The target is an NmrA-like domain-containing protein from rosids, and the sequence used here may represent a single domain. The binding site spans β-strands near its C-terminus and an adjoining, largely hydrophobic surface, formed by strands and a helix and bordered by basic side chains.

Target sequence: MKEGCSKVCVTGASGCIASSLVKKLLAKGHSVHATLRDLKNESKVSLLKSLPQSEGKLVLFEADIYNPNDFDLAIEGYEFVFHQYKNTSEAAVAASKSIALSCVRAGTVKRLIYIASVVSASSLNKISVRLLLE

Starting design, a 77-residue minibinder: EFEFEVEGARAAAVVIDMRENPPRPVQIVALDPDEPVSRVYRPPGASDPRREPPPDDDDMRFLRDQLRDLLRAEANQ

Predicted starting complex, target first:
Amino acid sequence: MKEGCSKVCVTGASGCIASSLVKKLLAKGHSVHATLRDLKNESKVSLLKSLPQSEGKLVLFEADIYNPNDFDLAIEGYEFVFHQYKNTSEAAVAASKSIALSCVRAGTVKRLIYIASVVSASSLNKISVRLLLE
Amino acid sequence: EFEFEVEGARAAAVVIDMRENPPRPVQIVALDPDEPVSRVYRPPGASDPRREPPPDDDDMRFLRDQLRDLLRAEANQ
Repeated sequence: MKEGCSKVCVTGASGCIASSLVKKLLAKGHSVHATLRDLKNESKVSLLKSLPQSEGKLVLFEADIYNPNDFDLAIEGYEFVFHQYKNTSEAAVAASKSIALSCVRAGTVKRLIYIASVVSASSLNKISVRLLLE
Repeated sequence: EFEFEVEGARAAAVVIDMRENPPRPVQIVALDPDEPVSRVYRPPGASDPRREPPPDDDDMRFLRDQLRDLLRAEANQ
């Protein structure tokens, strides 16, 4: 019987979608690494720590898109990485590239999942994924 | 570099197979909270699908179900 537990990293866990994903993953018994841009955001940190099953299963990391090593620690040894893709700034696009680089360096990641949602600014979803090994 | 467009969906997930070298997108999943089944697209230029079947299909289905549930909750707000 499969254990039913996977090791999942969710970046940007202060976002609405990302925080809900962390909650659902914890409820299903997965081990979750969640990254927040600023651990000083007391309300989001408290919210995540109050989730059921968070004790022993949830580890919070402070990760800034300008510090790619921050993401390496959260991703190392983990199998699935979720990143909510934002096409709103050069920094957001660069962050998506940094996540992909970290997954390659980790060597343990099975799947990297970019999540894009329709924003009211466009009639079509358009996702740009750059492979770093060109 | 890969660019993908998805029509008729509230969100999309691009799944990258990180066990390949170089990593390549292997699925594009259109997520519509109103549909019971998510549409799955194979990206252009993907590797020969016969040579590498999708790993851990159960894991993939689980992740898609979680994403669909999240989009459904967002749509209700």

All structures and outcomes are computed rather than measured, with each effect judged by comparing predicted interfaces.

In the starting design, the binder's first strand lies against target residues Val129 to Leu131. Its second strand and the following loop form backbone hydrogen bonds along the target segment from Lys110 to Val118, and its helix covers target residues including Ile17, Leu21, Phe82 and Ile115. Each mutant in this ranked series is made from, and compared with, the baseline, meaning the best design up to that point.

E7D shortens a first-strand glutamate that has no stable contact with the target. The mutant ranks about the same as the baseline and is set aside. Asp7 rests against target Lys126, but an acidic group beside this lysine brings no evident net gain.

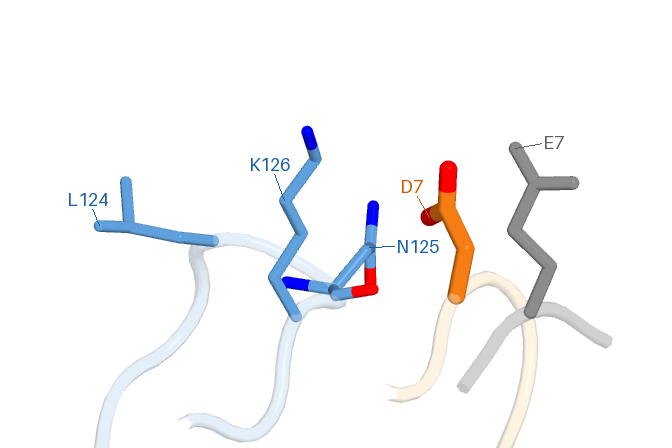
E7D near target Leu124, Asn125 and Lys126, with the old side chain in gray, the new one in orange and target residues in blue. The close-ups each come from a single predicted structure, whose polar contacts are dashed; the description keeps to bonds found in a majority of the models.

A11G removes the methyl group with which the binder's Ala11, in the second strand, meets target Ser117. The calculation favors neither version, so the baseline stands. Gly11 only grazes target Ala116, Ser117, Val118 and Ile127, suggesting that the methyl contact is dispensable in this background.

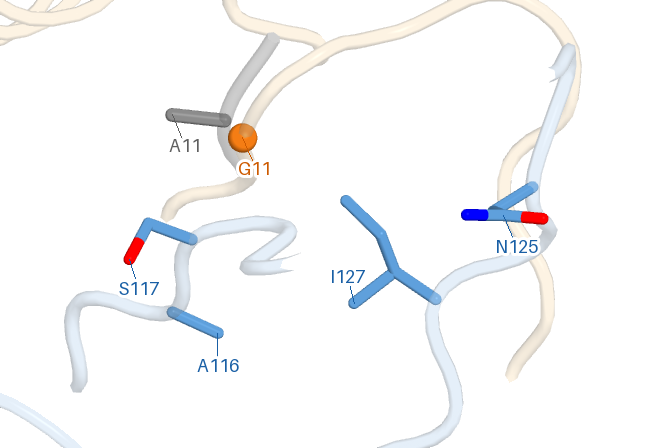
A11G with target Ala116, Ser117, Asn125 and Ile127.

D56T replaces a loop aspartate that has no regular partner on the target. Predicted binding is essentially unaltered, and the change is not kept. Thr56 is similarly unengaged, and the contacts gained and lost along the binder helix appear to balance.

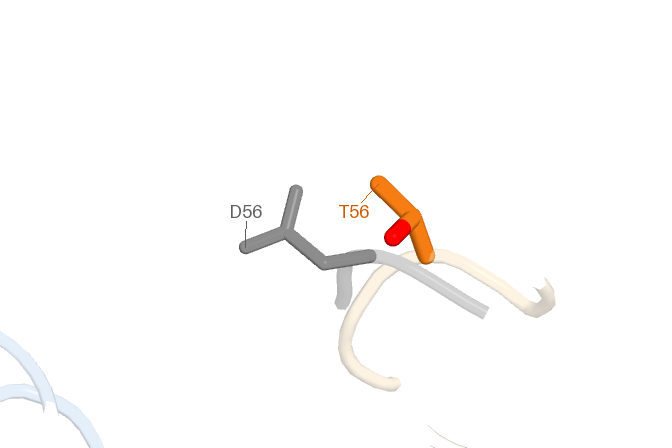
D56T, with the old binder laid onto the new pose and no target residue close enough to be drawn.

E1G strips the side chain from the binder's N-terminal residue, which lies against target Arg130 and forms a salt bridge with it. This change is predicted to boost binding, and the mutant becomes the baseline. In place of the salt bridge, Gly1 makes a backbone hydrogen bond with target Leu133. The conformational freedom of glycine may let the chain end pair with the target backbone, which could outweigh an exposed ion pair.

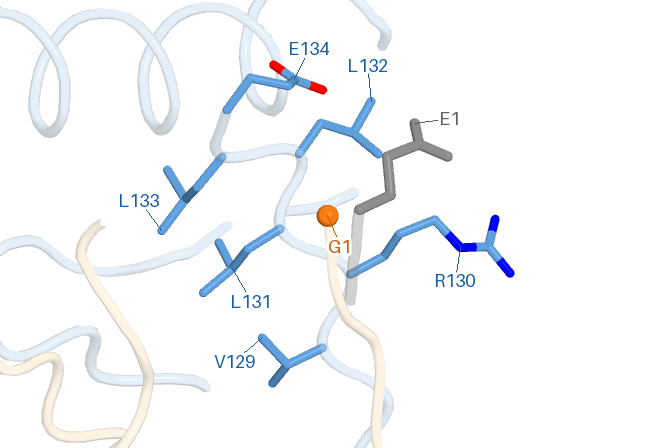
E1G alongside the target segment from Val129 to Glu134.

E52D shortens an acidic loop residue that makes no persistent target contact. The mutant is about as likely to bind as the baseline, by the model, and is not carried forward. Asp52 keeps the charge and also finds no partner, consistent with the lack of effect.

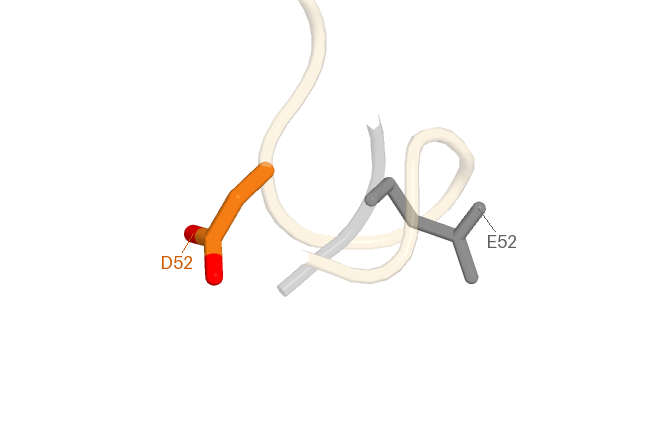
E52D, with the old binder superimposed on the new pose and no target residue within drawing range.

A13I enlarges a second-strand alanine that only brushes target Ile113 and Tyr114. The mutant ranks better, making E1G/A13I the baseline. Ile13 touches the same residues just as lightly, so direct packing does not explain the result. Nearby, the binder's Ala9 gains backbone hydrogen bonds with target Asn125 and Lys126, and its Arg10 bonds to the backbone of target Ser122. Because β-branched residues favor extended conformations, isoleucine may act by steadying the strand.

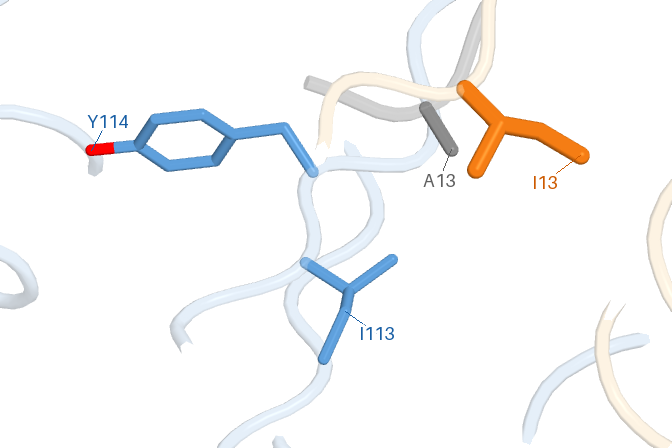
A13I beside target Ile113 and Tyr114.

P55W puts a large aromatic residue in place of a loop proline that leans on target Arg111. The ranking hardly moves, and proline stays. Trp55 lies against target Phe82 and Ile113, while the binder's Ser47, Pro49 and Glu52 take up contact with target Arg111. These gains may be offset in the binder helix, where Asp58 loses its salt bridge to target Lys28 and Phe62 parts from target Leu21.

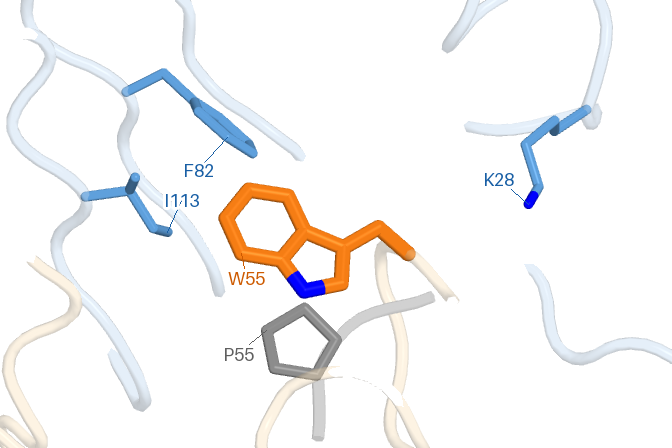
P55W with target Lys28, Phe82 and Ile113, the old binder laid onto the new pose.

L67V trims a helix leucine that contacts target Ile17 and Ile115. The mutant is predicted to bind about equally well and is not adopted. Val67 still reaches target Ile17 but no longer Ile115, so a smaller hydrophobic residue seems sufficient here.

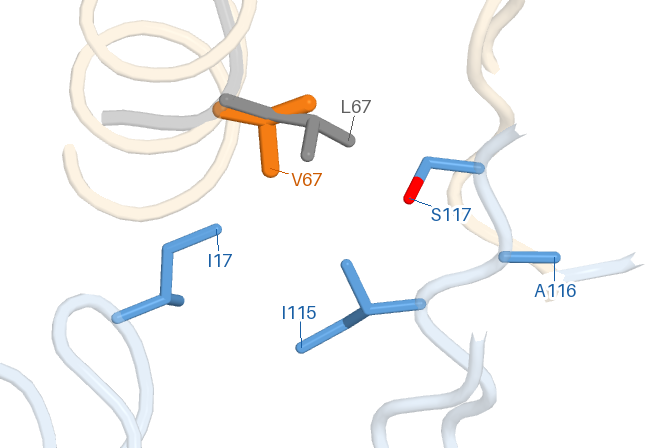
L67V near target Ile17, Ile115, Ala116 and Ser117.

G1Y adds an aromatic side chain at the binder's N-terminus, where glycine hydrogen-bonds to the backbone of target Leu133. The calculation disfavors this change, and Gly1 is retained. Tyr1 spreads over target Arg130, Leu131 and Leu132 but lacks the backbone bond. Both glutamate and tyrosine thus make side-chain contacts yet rank below glycine, which suggests that backbone freedom matters more at this position.

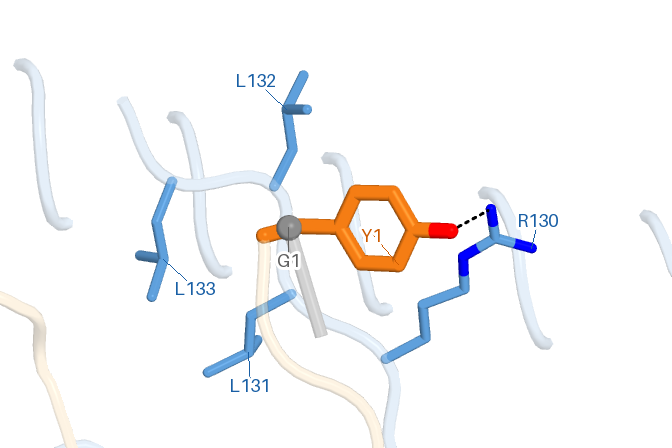
G1Y with target Arg130, Leu131, Leu132 and Leu133.

I16V shortens a second-strand isoleucine that pairs with the backbone of target Leu112 and nestles among target Leu112, Tyr114 and Leu131. There is no clear effect on predicted binding, so the baseline is unchanged. Val16 gives up target Leu131 while keeping the backbone bond and the other packing, which probably account for most of this position's contribution.

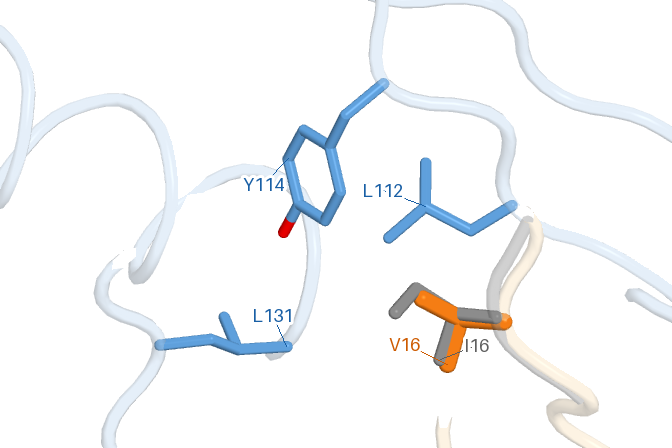
I16V among target Leu112, Tyr114 and Leu131.

L63R introduces a charge where the binder helix sets a leucine against target Leu21, Phe82 and Ile115. The mutant is predicted to bind worse and is discarded. Arg63 still meets target Leu21 and Phe82, but neither it nor the binder's Leu67 now reaches target Ile115. The aliphatic part of arginine can stand in for some of the leucine, whereas its charged tip is probably ill suited to so nonpolar a patch.

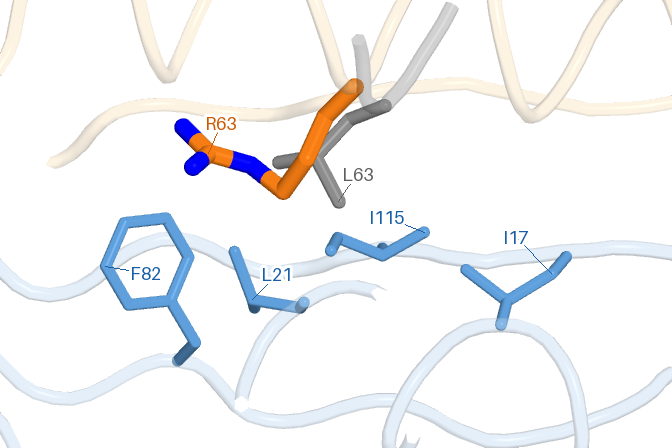
L63R facing target Ile17, Leu21, Phe82 and Ile115.

D59G removes a helix aspartate that forms a salt bridge with target Lys28. The change is predicted to diminish binding, and aspartate is kept. Gly59 has no lasting target contact, and the binder also loses the salt bridges from its Asp58 to target Lys24 and from its Glu3 to target Arg130. Poorer charge pairing and the low helix propensity of glycine may both contribute.

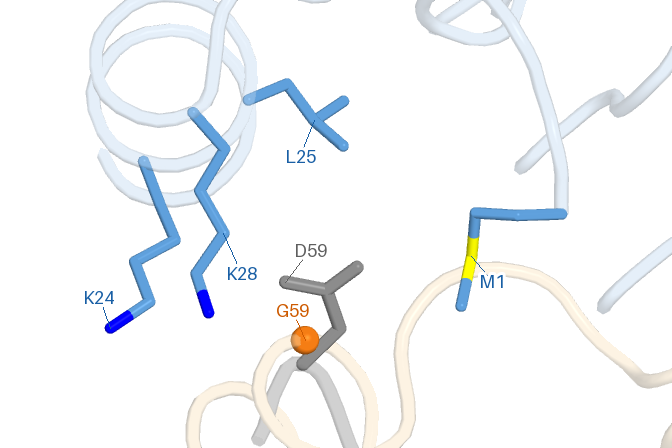
D59G near target Met1, Lys24, Leu25 and Lys28.

L63S substitutes a small polar residue for the helix leucine that sits on target Leu21, Phe82 and Ile115. This mutant ranks worse, leaving the baseline in place. Ser63 does not engage the target, and new contacts from the binder's Met60 to target Val8, His30 and Phe80 evidently do not compensate. Taken with L63R, the result suggests that the position needs both bulk and hydrophobicity.

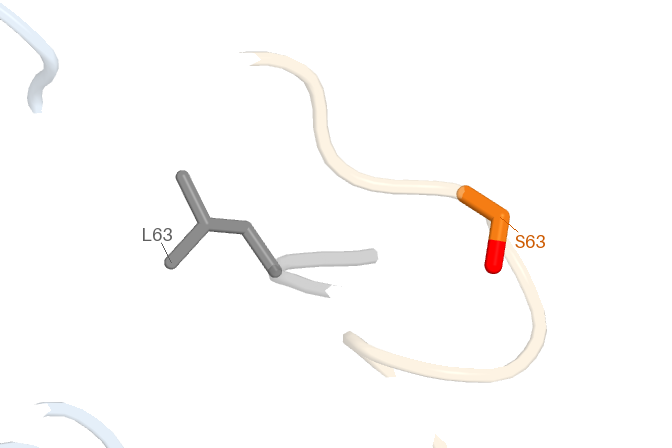
L63S, with the old binder overlaid on the new pose and no target residue near enough to be drawn.

A11G, now in the E1G/A13I background, again removes the second-strand methyl group that touches target Ser117. The mutant is more likely to bind, by the model, and E1G/A11G/A13I becomes the baseline. Gly11 makes only glancing contact with target Ala116, Ser117 and Ile127. Elsewhere in the binder, Ala9 gains a backbone hydrogen bond with target Ile127, Phe2 meets target Val129, and the Glu52 backbone bonds to target Arg111. Glycine may allow the neighboring backbone to settle more closely against the target. Since the same change is neutral in the starting design, its benefit appears to depend on E1G, A13I or both.

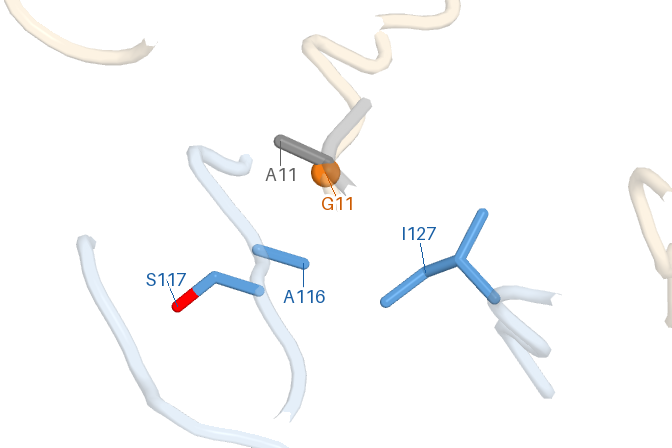
A11G beside target Ala116, Ser117 and Ile127.

E3Y replaces a first-strand glutamate that lies along target Arg130 and forms a salt bridge with it. The mutant is predicted to bind far worse and is not retained. Tyr3 contacts target Arg130 and Leu132, but the ion pair is gone and the binder shifts on the target. The backbone of its Phe2 pairs with target Leu133 instead of Leu131, and its Phe4 loses backbone bonding to target Val129. This pattern suggests a slipped strand, with the salt bridge normally helping to hold the register.

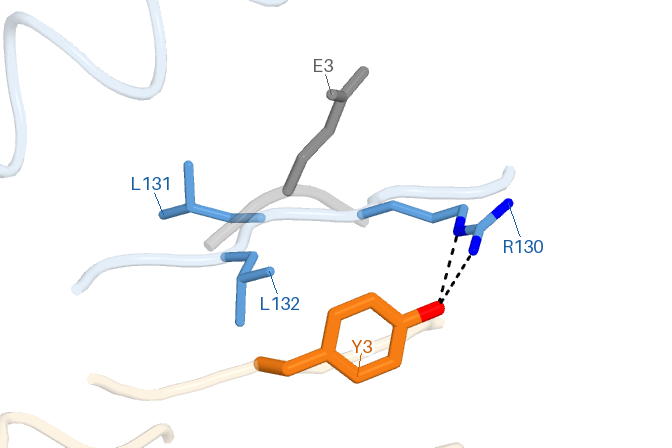
E3Y with target Arg130, Leu131 and Leu132, the old binder superimposed on the new pose.

P54G removes the ring of a loop proline that contacts target His30, Phe80 and Phe82 and whose backbone hydrogen-bonds to target Arg111. The calculation shows little preference, and the baseline keeps proline. Gly54 only skims target Ser6, Phe80 and Arg111. The binder's Pro55 picks up target Phe80 and its Ile13 reaches target Ile115, which may make up for the lost packing.

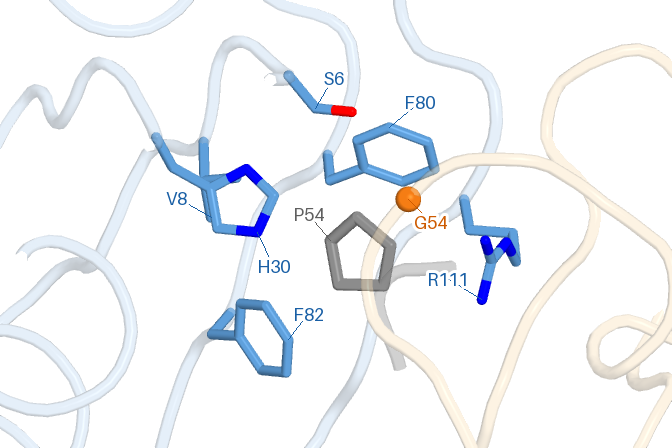
P54G near target Ser6, Val8, His30, Phe80, Phe82 and Arg111.

F62N exchanges a helix phenylalanine, which covers target Ser20, Leu21 and Lys24, for a smaller polar residue. The calculation strongly disfavors the mutant, and Phe62 stays. Asn62 retains only a faint contact with target Lys24, and the binder's Pro54 comes away from target Phe80 and Phe82. The aromatic ring probably shields the target leucine and the aliphatic stem of the lysine from water, as a short amide cannot, and it may also help position the preceding loop.

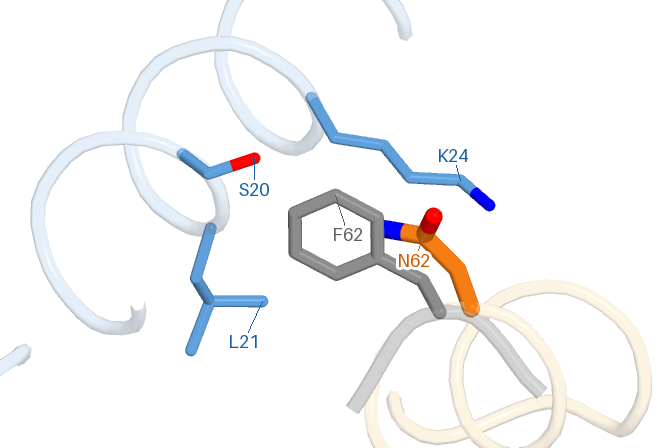
F62N facing target Ser20, Leu21 and Lys24.

The best design of the series is E1G/A11G/A13I. It ranks far better than the starting design, and its interface is predicted with confidence.

Final sequence: GFEFEVEGARGAIVVIDMRENPPRPVQIVALDPDEPVSRVYRPPGASDPRREPPPDDDDMRFLRDQLRDLLRAEANQ

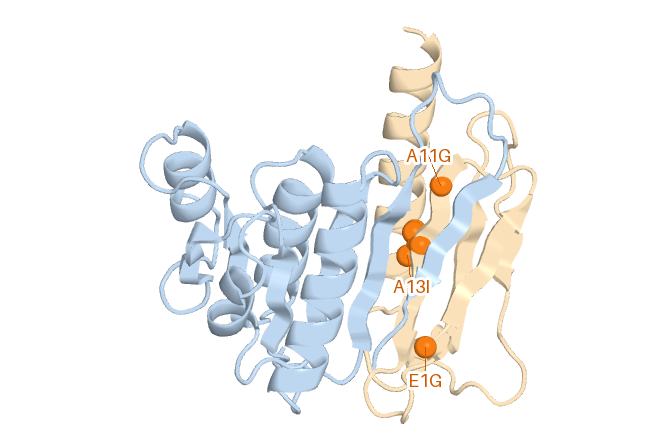
The whole final complex, with the target in pale blue, the binder in pale orange and the side chains that differ from the start as orange spheres.

For this target, the predictions favor a binder that pairs backbone to backbone with the C-terminal strands and lays a helix across the neighboring hydrophobic surface. The binder's Phe2, Phe4 and Val6 pair with target Leu131, Val129 and Ile127, while its Arg10, Ala12, Val14, Ile16 and Met18 follow the target from Val118 to Lys110. Around these strands, the preferred binder residues are an acidic Glu3 opposite target Arg130, a β-branched Ile13, a flexible Gly1 and, with those in place, Gly11. The advantages at positions 1, 11 and 13 seem to arise through the backbone more than through new packing, although Gly1 has no steady target contact in the final model.

On the binder helix, the predictions favor large hydrophobic residues, with Phe62 over target Leu21 and Lys24 and Leu63 among target Leu21, Phe82 and Ile115, together with an acidic Asp59 facing target Lys28. Binder positions 16 and 67 tolerate valine, and the changes tried at positions 7, 52, 54, 55 and 56 make little difference, even when they add contacts. The changes to avoid, by the model, are polar or charged residues at the hydrophobic helix positions 62 and 63, loss of the acidic side chains at positions 3 and 59, and a bulky side chain at the N-terminus.